Reading a nanobody interface, edit by edit

The target is a DUF6497 family protein from Alloyangia pacifica, and the chain shown may be just one domain of it. The binder is a 120-residue nanobody, whose variable loops are CDR1, CDR2 and CDR3.

Target sequence: MTPGLATAQEESAVAVPSGMPVTFYEALAESATVQRFRFLAPQIGGAAPRSFDEVAADMQHLCDSFALPRVGQSGVIPELIVISFMAEPVDAGVMSPEIRQYFEAYSPRNGACVWEAF

Starting nanobody: EVQLVESGGGLVQAGGSLRLSCAASGFTAIDELMTWYRQAPGKEREWVAAIRPGGSTRYADSVKGRFTISRDNSKNTVYLQMNSLKPEDTAVYYCNVALLDLSNRLLRYWGQGTQVTVSS

Co-folded model of the target and the binder:
């Protein structure tokens, strides 16, 4: 549990285009200019995991609809927003090589997330 | 250890073609965002093309229609096919990957680059 990082937000289900279950886990300041939003997505793991391509649109959606409004509230817009999925809960900075994780990076531009070559 | 090794550069006349290769080791390229950048003398490094883990691609406007990024999963290698080359494409071309490392930090890795020179 990381109360200082989980500012008043609860874990909650978040709708995504693929329809897979997604739960918001936490937002992290990866650096002064990069913010990462971490989500639980169990269906990217297991015996028949969803592929990156199947869920790439979900990450775009989460950047546009979830992350971007929240970074705007802080008053400081990051250069990059990173959306990451993890199959199971993993603490940032803890080695968990067996747990599947996907991520995408976006630049906030004109009220939208633009997929950026990273 | 993550390594990226670019090859396939060279001298070519305008209108010609080259195929660059980026051999990856220490990670599985099909699972990662792989990107080509280039840097001309005296200029900032600029983004050229990217391929997502699932195969979708994106290109800079200056190369769209002329360059194609692809990969061969059996060789853990990403390619940049460059057609209709122009003197303005002269640059060192770099391969790049962004990874979550074993400590779940987001890190970027670069190759040492391969020179492409397009003569008029």
């Amino acid at each position: 549990m990381t109360p200082g990082l989980a500012t008043a937000q609860e874990e909650s289900a978040v709708a995504v285009p693929s329809g897979m279950p997604v739960t918001f886990y936490e937002a992290l300041a990866e650096s002064a200019t990069v913010q990462r939003f971490r989500f639980l997505a169990p269906q990217i793991g297991g015996a028949a995991p969803r592929s990156f391509d199947e869920v790439a649109a979900d990450m775009q959606h989460l950047c546009d609809s979830f992350a971007l409004p929240r970074v705007g509230q802080s008053g400081v817009i990051p250069e990059l927003i990173v959306i990451s999925f993890m199959a199971e809960p993993v603490d940032a900075g803890v080695m968990s090589p067996e747990i599947r994780q996907y991520f995408e990076a976006y630049s906030p531009r004109n009220g939208a997330c633009v997929w950026e070559a990273f | 250890e993550v390594q990226l090794v670019e090859s396939g550069g060279g001298l070519v006349q305008a209108g010609g073609s080259l195929r660059l290769s980026c051999a990856a080791s220490g990670f599985t390229a099909i699972d990662e965002l792989m990107t080509w950048y280039r840097q001309a003398p005296g200029k900032e490094r600029e983004w050229v093309a990217a391929i997502r883990p699932g195969g979708s691609t994106r290109y800079a406007d200056s190369v769209k229609g002329r360059f194609t990024i692809s990969r061969d999963n059996s060789k853990n290698t990403v390619y940049l096919q460059m057609n209709s080359l122009k003197p303005e494409d002269t640059a060192v071309y770099y391969c790049n990957v962004a990874l979550l490392d074993l400590s779940n930090r987001l890190l970027r890795y670069w190759g040492q680059g391969t020179q492409v020179t397009v003569s008029s």

Numbering runs sequentially along each chain. The target site includes strands bearing Glu30, Arg36, Val82 and Gln101 to Glu104, a loop around Met95, helical Phe52 and Asp53, and the tail from Trp115 to Phe118. Every structure and change in binding described here is computed, with nothing measured in a laboratory.

Edits are always in the binder, and each trial is compared with the current lead, the best design so far. At first this is the starting nanobody, which has no reliably modelled position on the target.

Trial 1. R52L/N96R removes a positive charge from CDR2 and adds one to CDR3, at positions with no established contacts. What consequence does this have for binding?

Prediction: Binding becomes weaker. The variant also lacks a dependable pose, so contacts cannot explain the result.

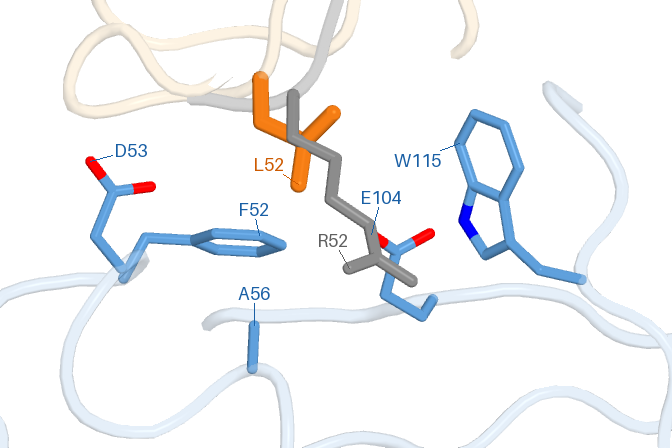
R52L near target Phe52, Asp53 and Glu104, with the old side chain gray, the new one orange and target residues blue, as in all close-ups. Throughout, dashed lines are the polar contacts of just the one model drawn; only those that persist from model to model count as bonds in the text.

Trial 2. L106D replaces a hydrophobic CDR3 residue, whose partners are unknown, with an acid. Is it tolerated without loss of affinity?

Prediction: No, affinity falls. Aspartate is costly to bury, but with neither design reliably docked, that explanation is only a guess.

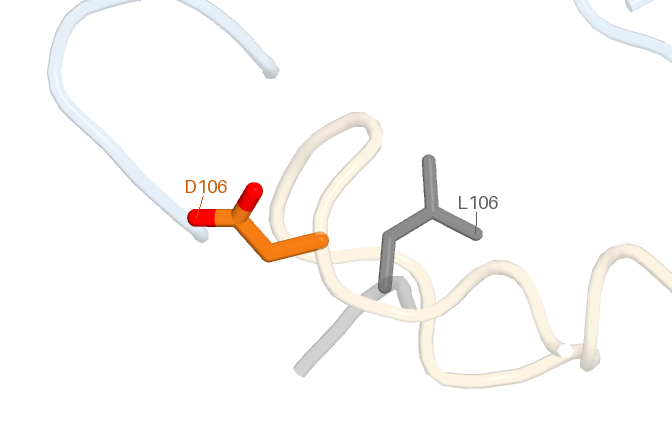
L106D, with the old binder laid onto the new pose and no target residue near enough to draw.

Trial 3. R108Y swaps a charged CDR3 residue, also without known partners, for an aromatic one. Does it help, hurt or stay neutral?

Prediction: It hurts. The placement remains uncertain and offers no structural reason. The starting design is still the current lead.

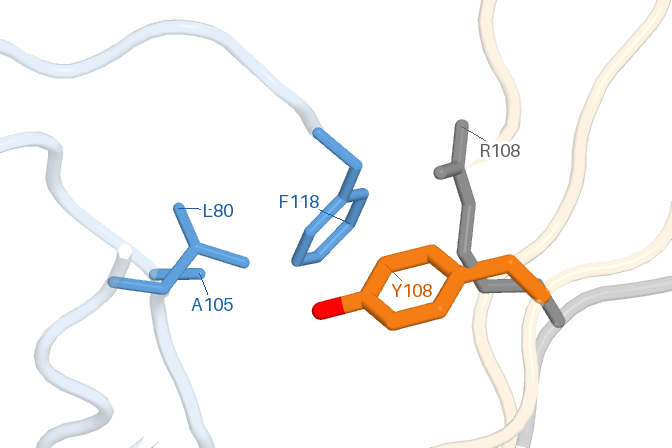
R108Y near target Leu80, Ala105 and Phe118.

Trial 4. T28E/S103F puts an acid in CDR1 and an aromatic ring in CDR3, replacing small polar residues with no defined contacts. How does this alter the interaction?

Prediction: The interaction is enhanced, and a credible pose emerges. Binder Phe103 rests against target Gly93 and Met95 and forms a backbone-to-backbone hydrogen bond with Gly93, while Glu28 finds no consistent partner. A ring lying against this loop plausibly anchors CDR3, though the edits are not tested separately. Both are carried forward.

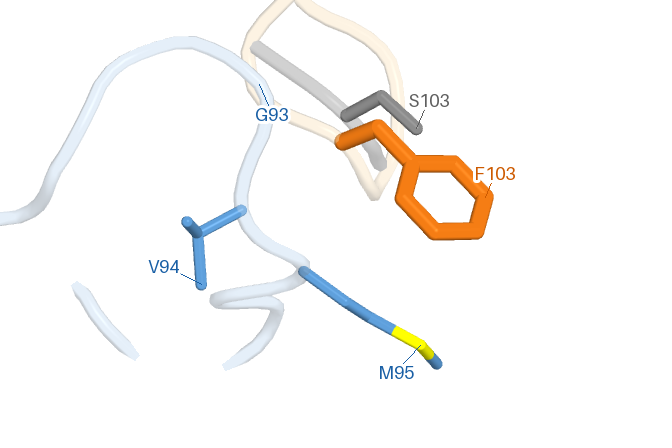
S103F beside target Gly93, Val94 and Met95.

Trial 5. G54H/N96F enlarges Gly54 in CDR2, which grazes target Phe52 and Asp53, and Asn96 in CDR3, which grazes target Phe118. What does it do to binding?

Prediction: It strengthens binding. Phe96 packs against target Phe118, while His54 makes no lasting contact. Elsewhere, binder Tyr37 loses its hydrogen bond to the target's Ala117 backbone, and binder Leu102 and Phe103 leave target Pro97 and Met95 respectively. The new aromatic pairing may outweigh these losses, although His54 could contribute too. Both edits join the current lead.

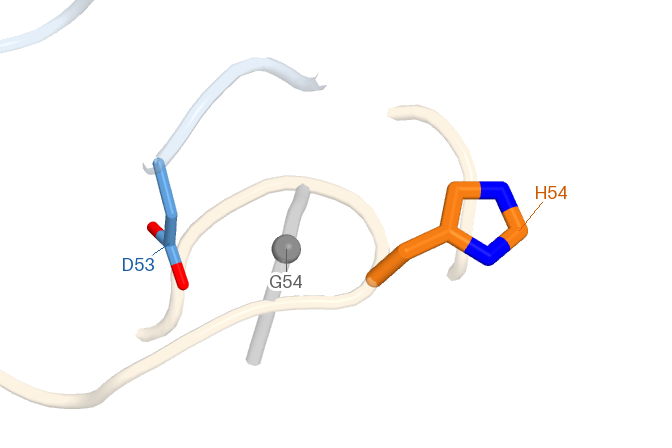
G54H beside target Asp53.

Trial 6. L33F/G55L adds bulk at Leu33 in CDR1, which lies against target Trp115, and Gly55 in CDR2, which brushes target Asp53. Does it leave binding intact?

Prediction: No, it severely impairs binding, and the pose becomes unreliable. The ring may crowd the interface, or CDR2 may need glycine's flexibility.

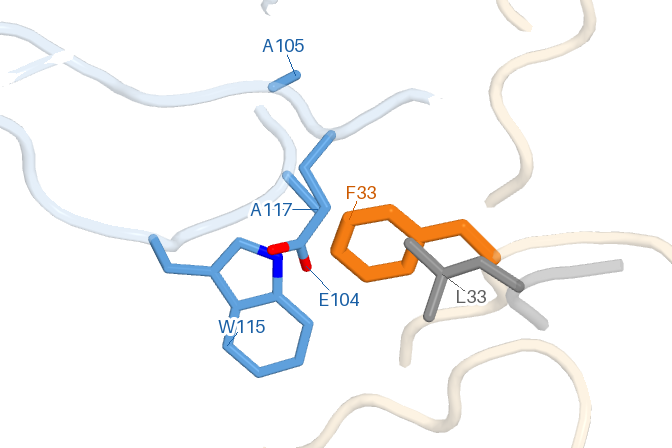
L33F among target Glu104, Ala105, Trp115 and Ala117.

Trial 7. L106M changes a CDR3 leucine that now packs against target Glu30, Val82, Phe103 and Phe118, with a backbone hydrogen bond to Glu30. What is the consequence for binding?

Prediction: Binding becomes weaker. Methionine keeps the hydrogen bond and the packing with Val82 and Phe103, but no longer packs against Glu30 or Phe118. Leucine's branched shape seems to fill this largely hydrophobic spot better than an unbranched chain does.

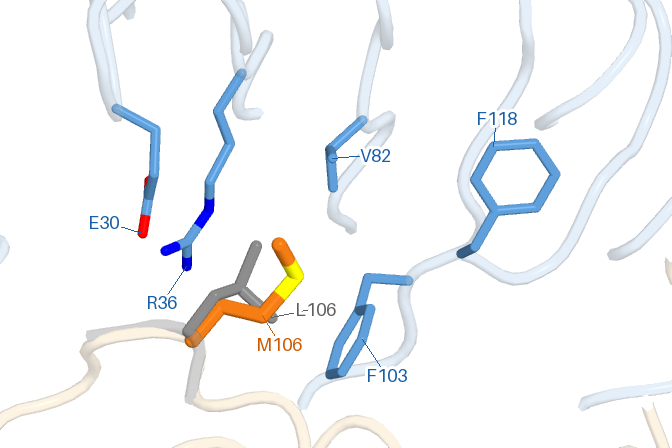
L106M among target Glu30, Arg36, Val82, Phe103 and Phe118.

Trial 8. L99F/L106G enlarges Leu99 in CDR3, which only skims target Phe103, and strips Leu106 of the side chain that meets target Val82 and its neighbors. Is this tolerated?

Prediction: No, much affinity is lost, along with any trustworthy pose. Emptying the leucine's spot is a likely cause, though Phe99 may share responsibility.

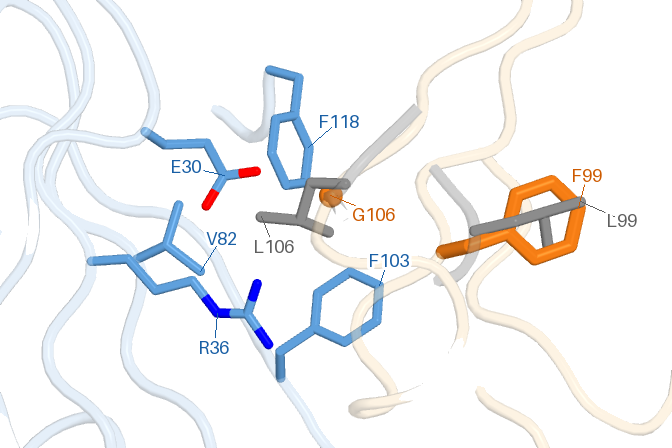
L106G and L99F laid onto the earlier design's pose, near target Glu30, Val82, Phe103 and Phe118.

Trial 9. F103L/L106V shrinks binder Phe103, which contacts target Gly93, and Leu106, which reaches target Val82, Phe103 and Phe118. Does it help, hurt or stay neutral?

Prediction: It hurts badly, leaving no convincing pose. Both replacements remain hydrophobic, which suggests that size or shape matters at one or both positions.

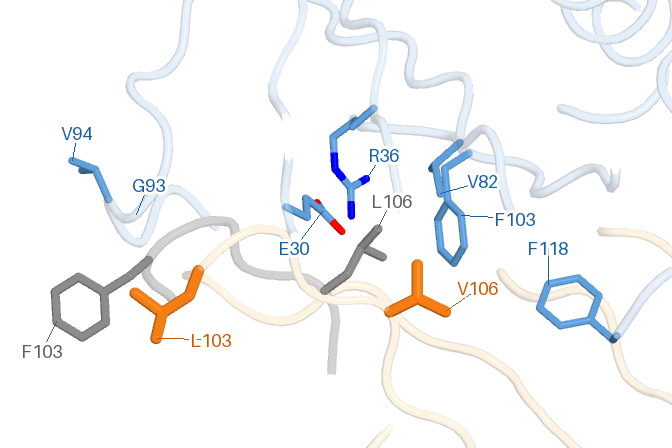
L106V and F103L with target Glu30, Val82, Gly93, Phe103 and Phe118.

Trial 10. F96Y/L100I adds a hydroxyl to the ring that meets target Phe118 and moves the branch point of Leu100, which lies against target Gln101 and Phe103. How do these CDR3 edits alter the interaction?

Prediction: The interaction is greatly diminished, and the binder no longer docks reliably. A buried hydroxyl or branching close to the backbone could each disturb a snug fit.

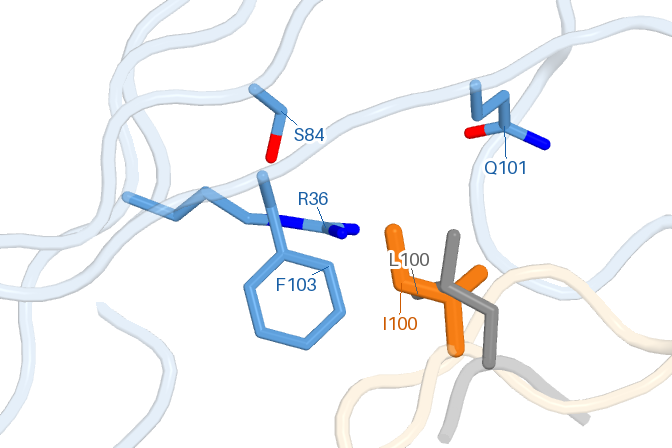
L100I near target Arg36, Ser84, Gln101 and Phe103.

Trial 11. M34R puts a positive charge at a CDR1 position whose methionine has no regular contact with the target. What does it do to binding?

Prediction: It greatly strengthens binding. Arg34 has no regular target contact either, but its neighbors gain some. Binder Ile30 packs against target Gln101, and Asp31 against target Phe103, also hydrogen bonding to that residue's backbone. Binder Tyr37 loses a hydrogen bond to the target's Phe118 backbone, and Pro53 leaves target Phe52. The effect appears indirect, perhaps through repositioning CDR1. M34R joins the current lead.

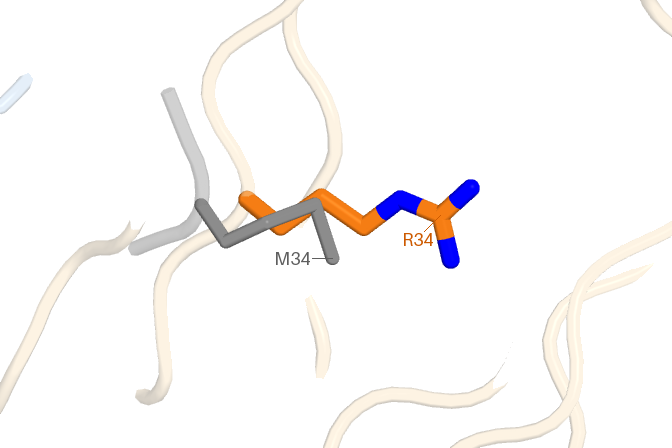
M34R, with no target residue near enough to draw.

Trial 12. D31Y/R52V replaces two charged residues. Asp31 lies against target Tyr102 and Phe103, Arg52 packs against target Phe52 and forms a salt bridge with Glu104, and both hydrogen bond to the target's Phe103 backbone. Does this leave binding intact?

Prediction: No, it impairs binding severely. Tyr31 keeps the packing and adds target Phe52, which Val52 also touches, but their hydrogen bonds and the salt bridge vanish. Binder Leu106 loses its bond to target Glu30 as well. Extra hydrophobic contact apparently cannot replace polar pairing along this strand.

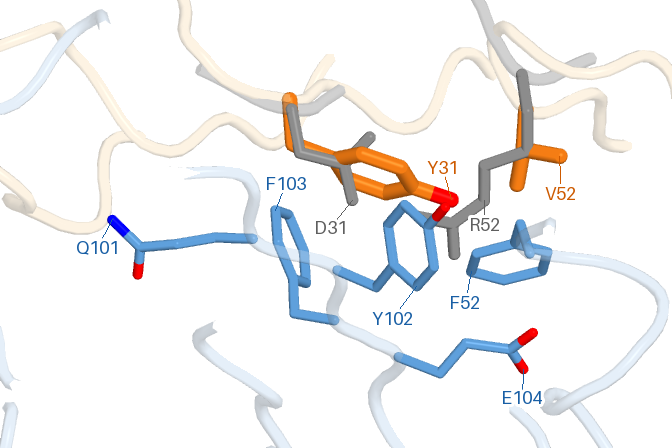
D31Y and R52V with target Phe52, Tyr102, Phe103 and Glu104.

Trial 13. L33G removes the CDR1 side chain that now rests on target Ala117 and Phe118. What consequence does this have for binding?

Prediction: Binding becomes much weaker. Glycine scarcely reaches Phe118. Although binder His54 gains contact with target Phe52, Leu106 lets go of target Glu30 and Arg108 leaves target Phe118. This single edit suggests that Leu33 both fills space against the tail and steadies the wider interface.

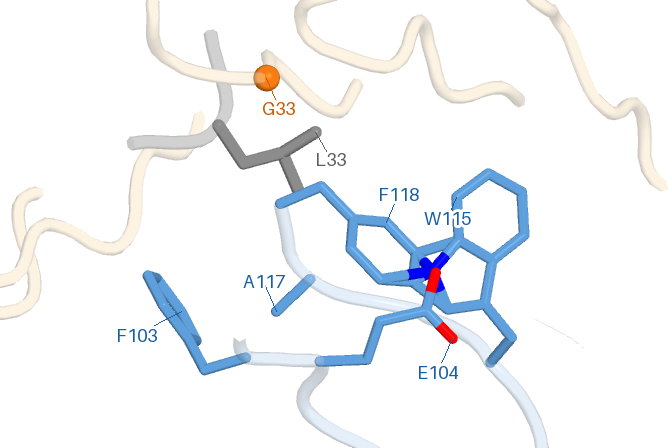
L33G near target Phe103, Trp115, Ala117 and Phe118.

Trial 14. A98F/L102I changes two CDR3 residues: Ala98 touches target Phe103 and Phe118, and Leu102 touches target Met95 and Pro97. Is it tolerated without loss of affinity?

Prediction: Yes, with affinity about unchanged. Both keep their partners, Phe98 adds target Leu80 and Ala105, and Ile102 adds a backbone hydrogen bond with target Ser96. Binder Leu106 also reaches target Arg36, but Leu33 and Arg108 lose target Phe118. Gains and losses may cancel, and the edits are not kept.

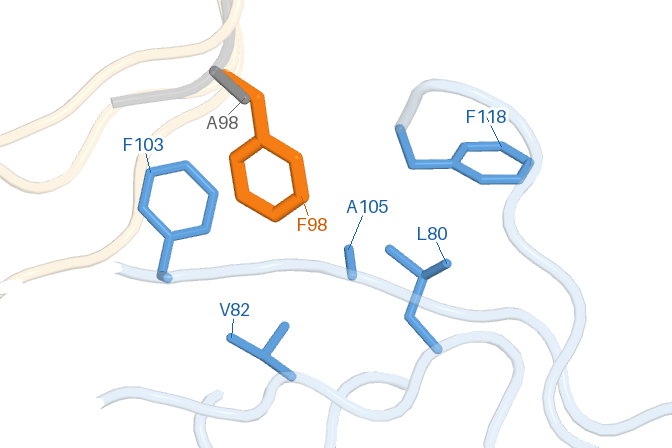
A98F among target Leu80, Val82, Phe103, Ala105 and Phe118.

Trial 15. F103W enlarges the binder ring that, in the current lead, sits against target Gly93 and Met95. Does it help, hurt or stay neutral?

Prediction: It is essentially neutral. Tryptophan meets the same residues, so the loop seems to accept either ring without rewarding the extra size. Phenylalanine stays.

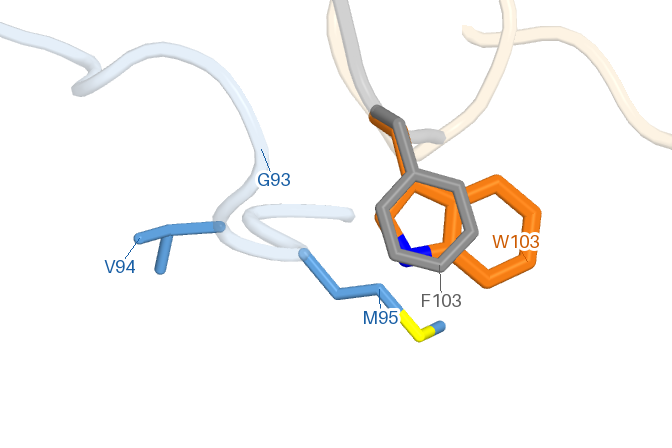
F103W beside target Gly93, Val94 and Met95.

Trial 16. L33N/R58W changes Leu33, which contacts target Ala117 and Phe118, and Arg58 in CDR2, which lies against target Trp115 and forms a salt bridge with Glu104. How does this alter the interaction?

Prediction: The interaction is sharply diminished, with no dependable pose. Placing a polar amide against the hydrophobic tail and removing a partner of Glu104 could each be responsible.

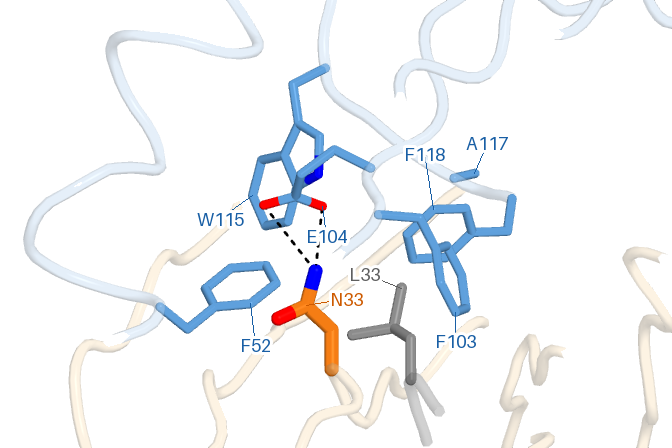
L33N near target Phe103, Glu104, Trp115, Ala117 and Phe118.

Trial 17. F96N/A98V restores the original asparagine where Phe96 meets target Phe118, and enlarges Ala98, which meets target Phe103 and Phe118. What does it do to binding?

Prediction: It weakens binding. Asn96 only grazes Phe118, and Val98 retains just Phe103. Binder Tyr37 gains contacts with the tail, while Trp47 leaves target Ala117. A looser hold on Phe118 is the likely cost, consistent with trial 5, though neither trial isolates position 96.

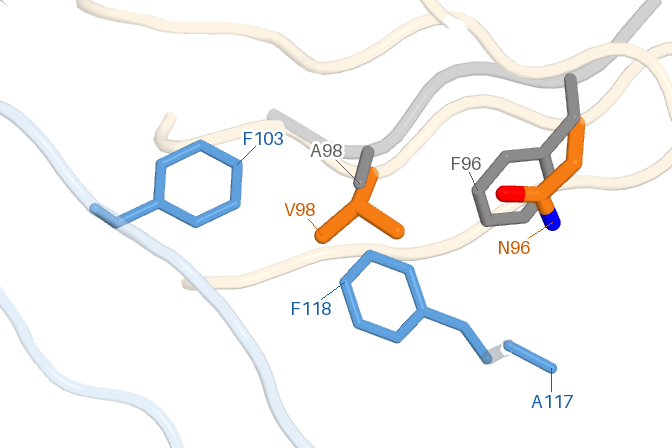
A98V and F96N with target Phe103, Ala117 and Phe118.

Trial 18. R58M/L106K removes the charge that pairs Arg58 with target Glu104 and adds one at Leu106, which packs against target Glu30, Val82, Phe103 and Phe118. Does it leave binding intact?

Prediction: No, it badly impairs binding, and the placement becomes uncertain. Despite the nearby Glu30, lysine may be a poor match for such hydrophobic surroundings, and the missing salt bridge could also matter.

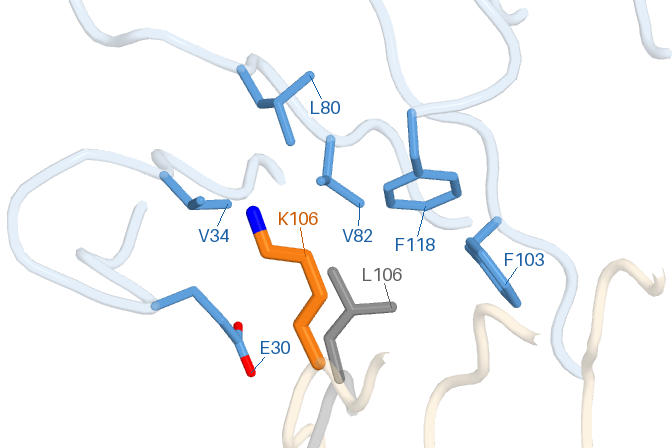
L106K laid onto the earlier design's pose, near target Glu30, Val82, Phe103 and Phe118.

Trial 19. D31I/L33I replaces Asp31, which contacts target Tyr102 and Phe103 and bonds to the Phe103 backbone, and Leu33, which contacts target Ala117 and Phe118. What is the consequence for binding?

Prediction: Binding becomes much weaker. Ile31 adds packing with target Phe52 and Gln101, but its side chain cannot hydrogen bond. Ile33 abandons the tail for target Phe103. Binder Arg52 and Leu106 also lose their hydrogen bonds to target Phe103 and Glu30 respectively. As in trial 12, new packing seems a poor exchange for these bonds.

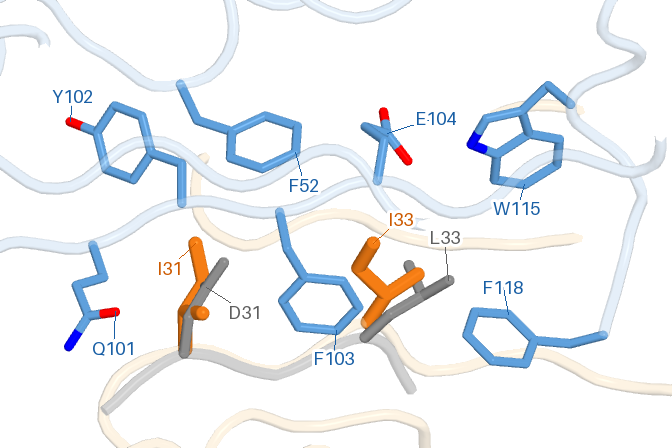
D31I and L33I with target Phe52, Gln101, Tyr102, Phe103 and Phe118.

The best design overall comes from trial 11 and carries T28E/M34R/G54H/N96F/S103F. It has a confidently modelled interface and is predicted to bind far better than the start.

Final nanobody: EVQLVESGGGLVQAGGSLRLSCAASGFEAIDELRTWYRQAPGKEREWVAAIRPHGSTRYADSVKGRFTISRDNSKNTVYLQMNSLKPEDTAVYYCFVALLDLFNRLLRYWGQGTQVTVSS

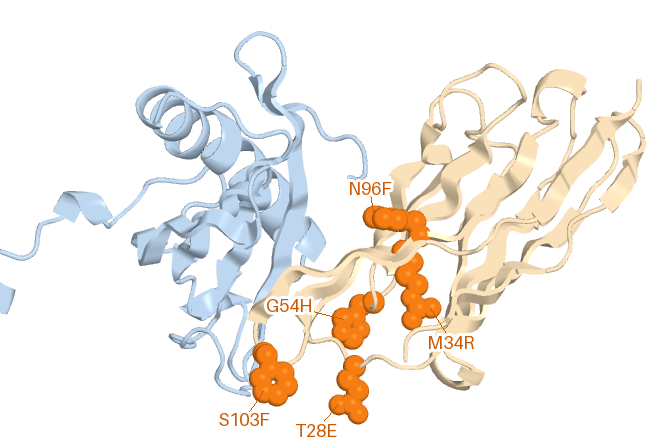
The whole final complex, with the target pale blue, the binder pale orange and side chains that differ from the start as orange spheres.

The predictions favor well-fitted hydrophobic side chains around target Phe103 and the tail: binder Leu33, Phe96 and Leu106, supported by Ala98 and Leu100. Evidence is firmest for the leucines at 33 and 106, where single edits lower predicted binding. Against the target's Met95 loop, binder position 103 accepts phenylalanine or tryptophan, with Leu102 alongside.

They also favor polar partners for the target strand at Phe103 and Glu104: binder Asp31 and Arg52 for its backbone, and Arg52 and Arg58 for the glutamate, although these are only tested in paired edits. Arg34 is favored without any steady contact of its own. In the final model, framework Tyr37 and Trp47 also hold the tail, while binder Ser56 and Asn104 hydrogen bond to target Asp53 and Arg36 respectively.

The predictions argue against shrinking, reshaping or adding polarity to Leu33 and Leu106, against trading the charged contacts for hydrophobic bulk, and against assuming that a larger side chain with more contacts makes a better design.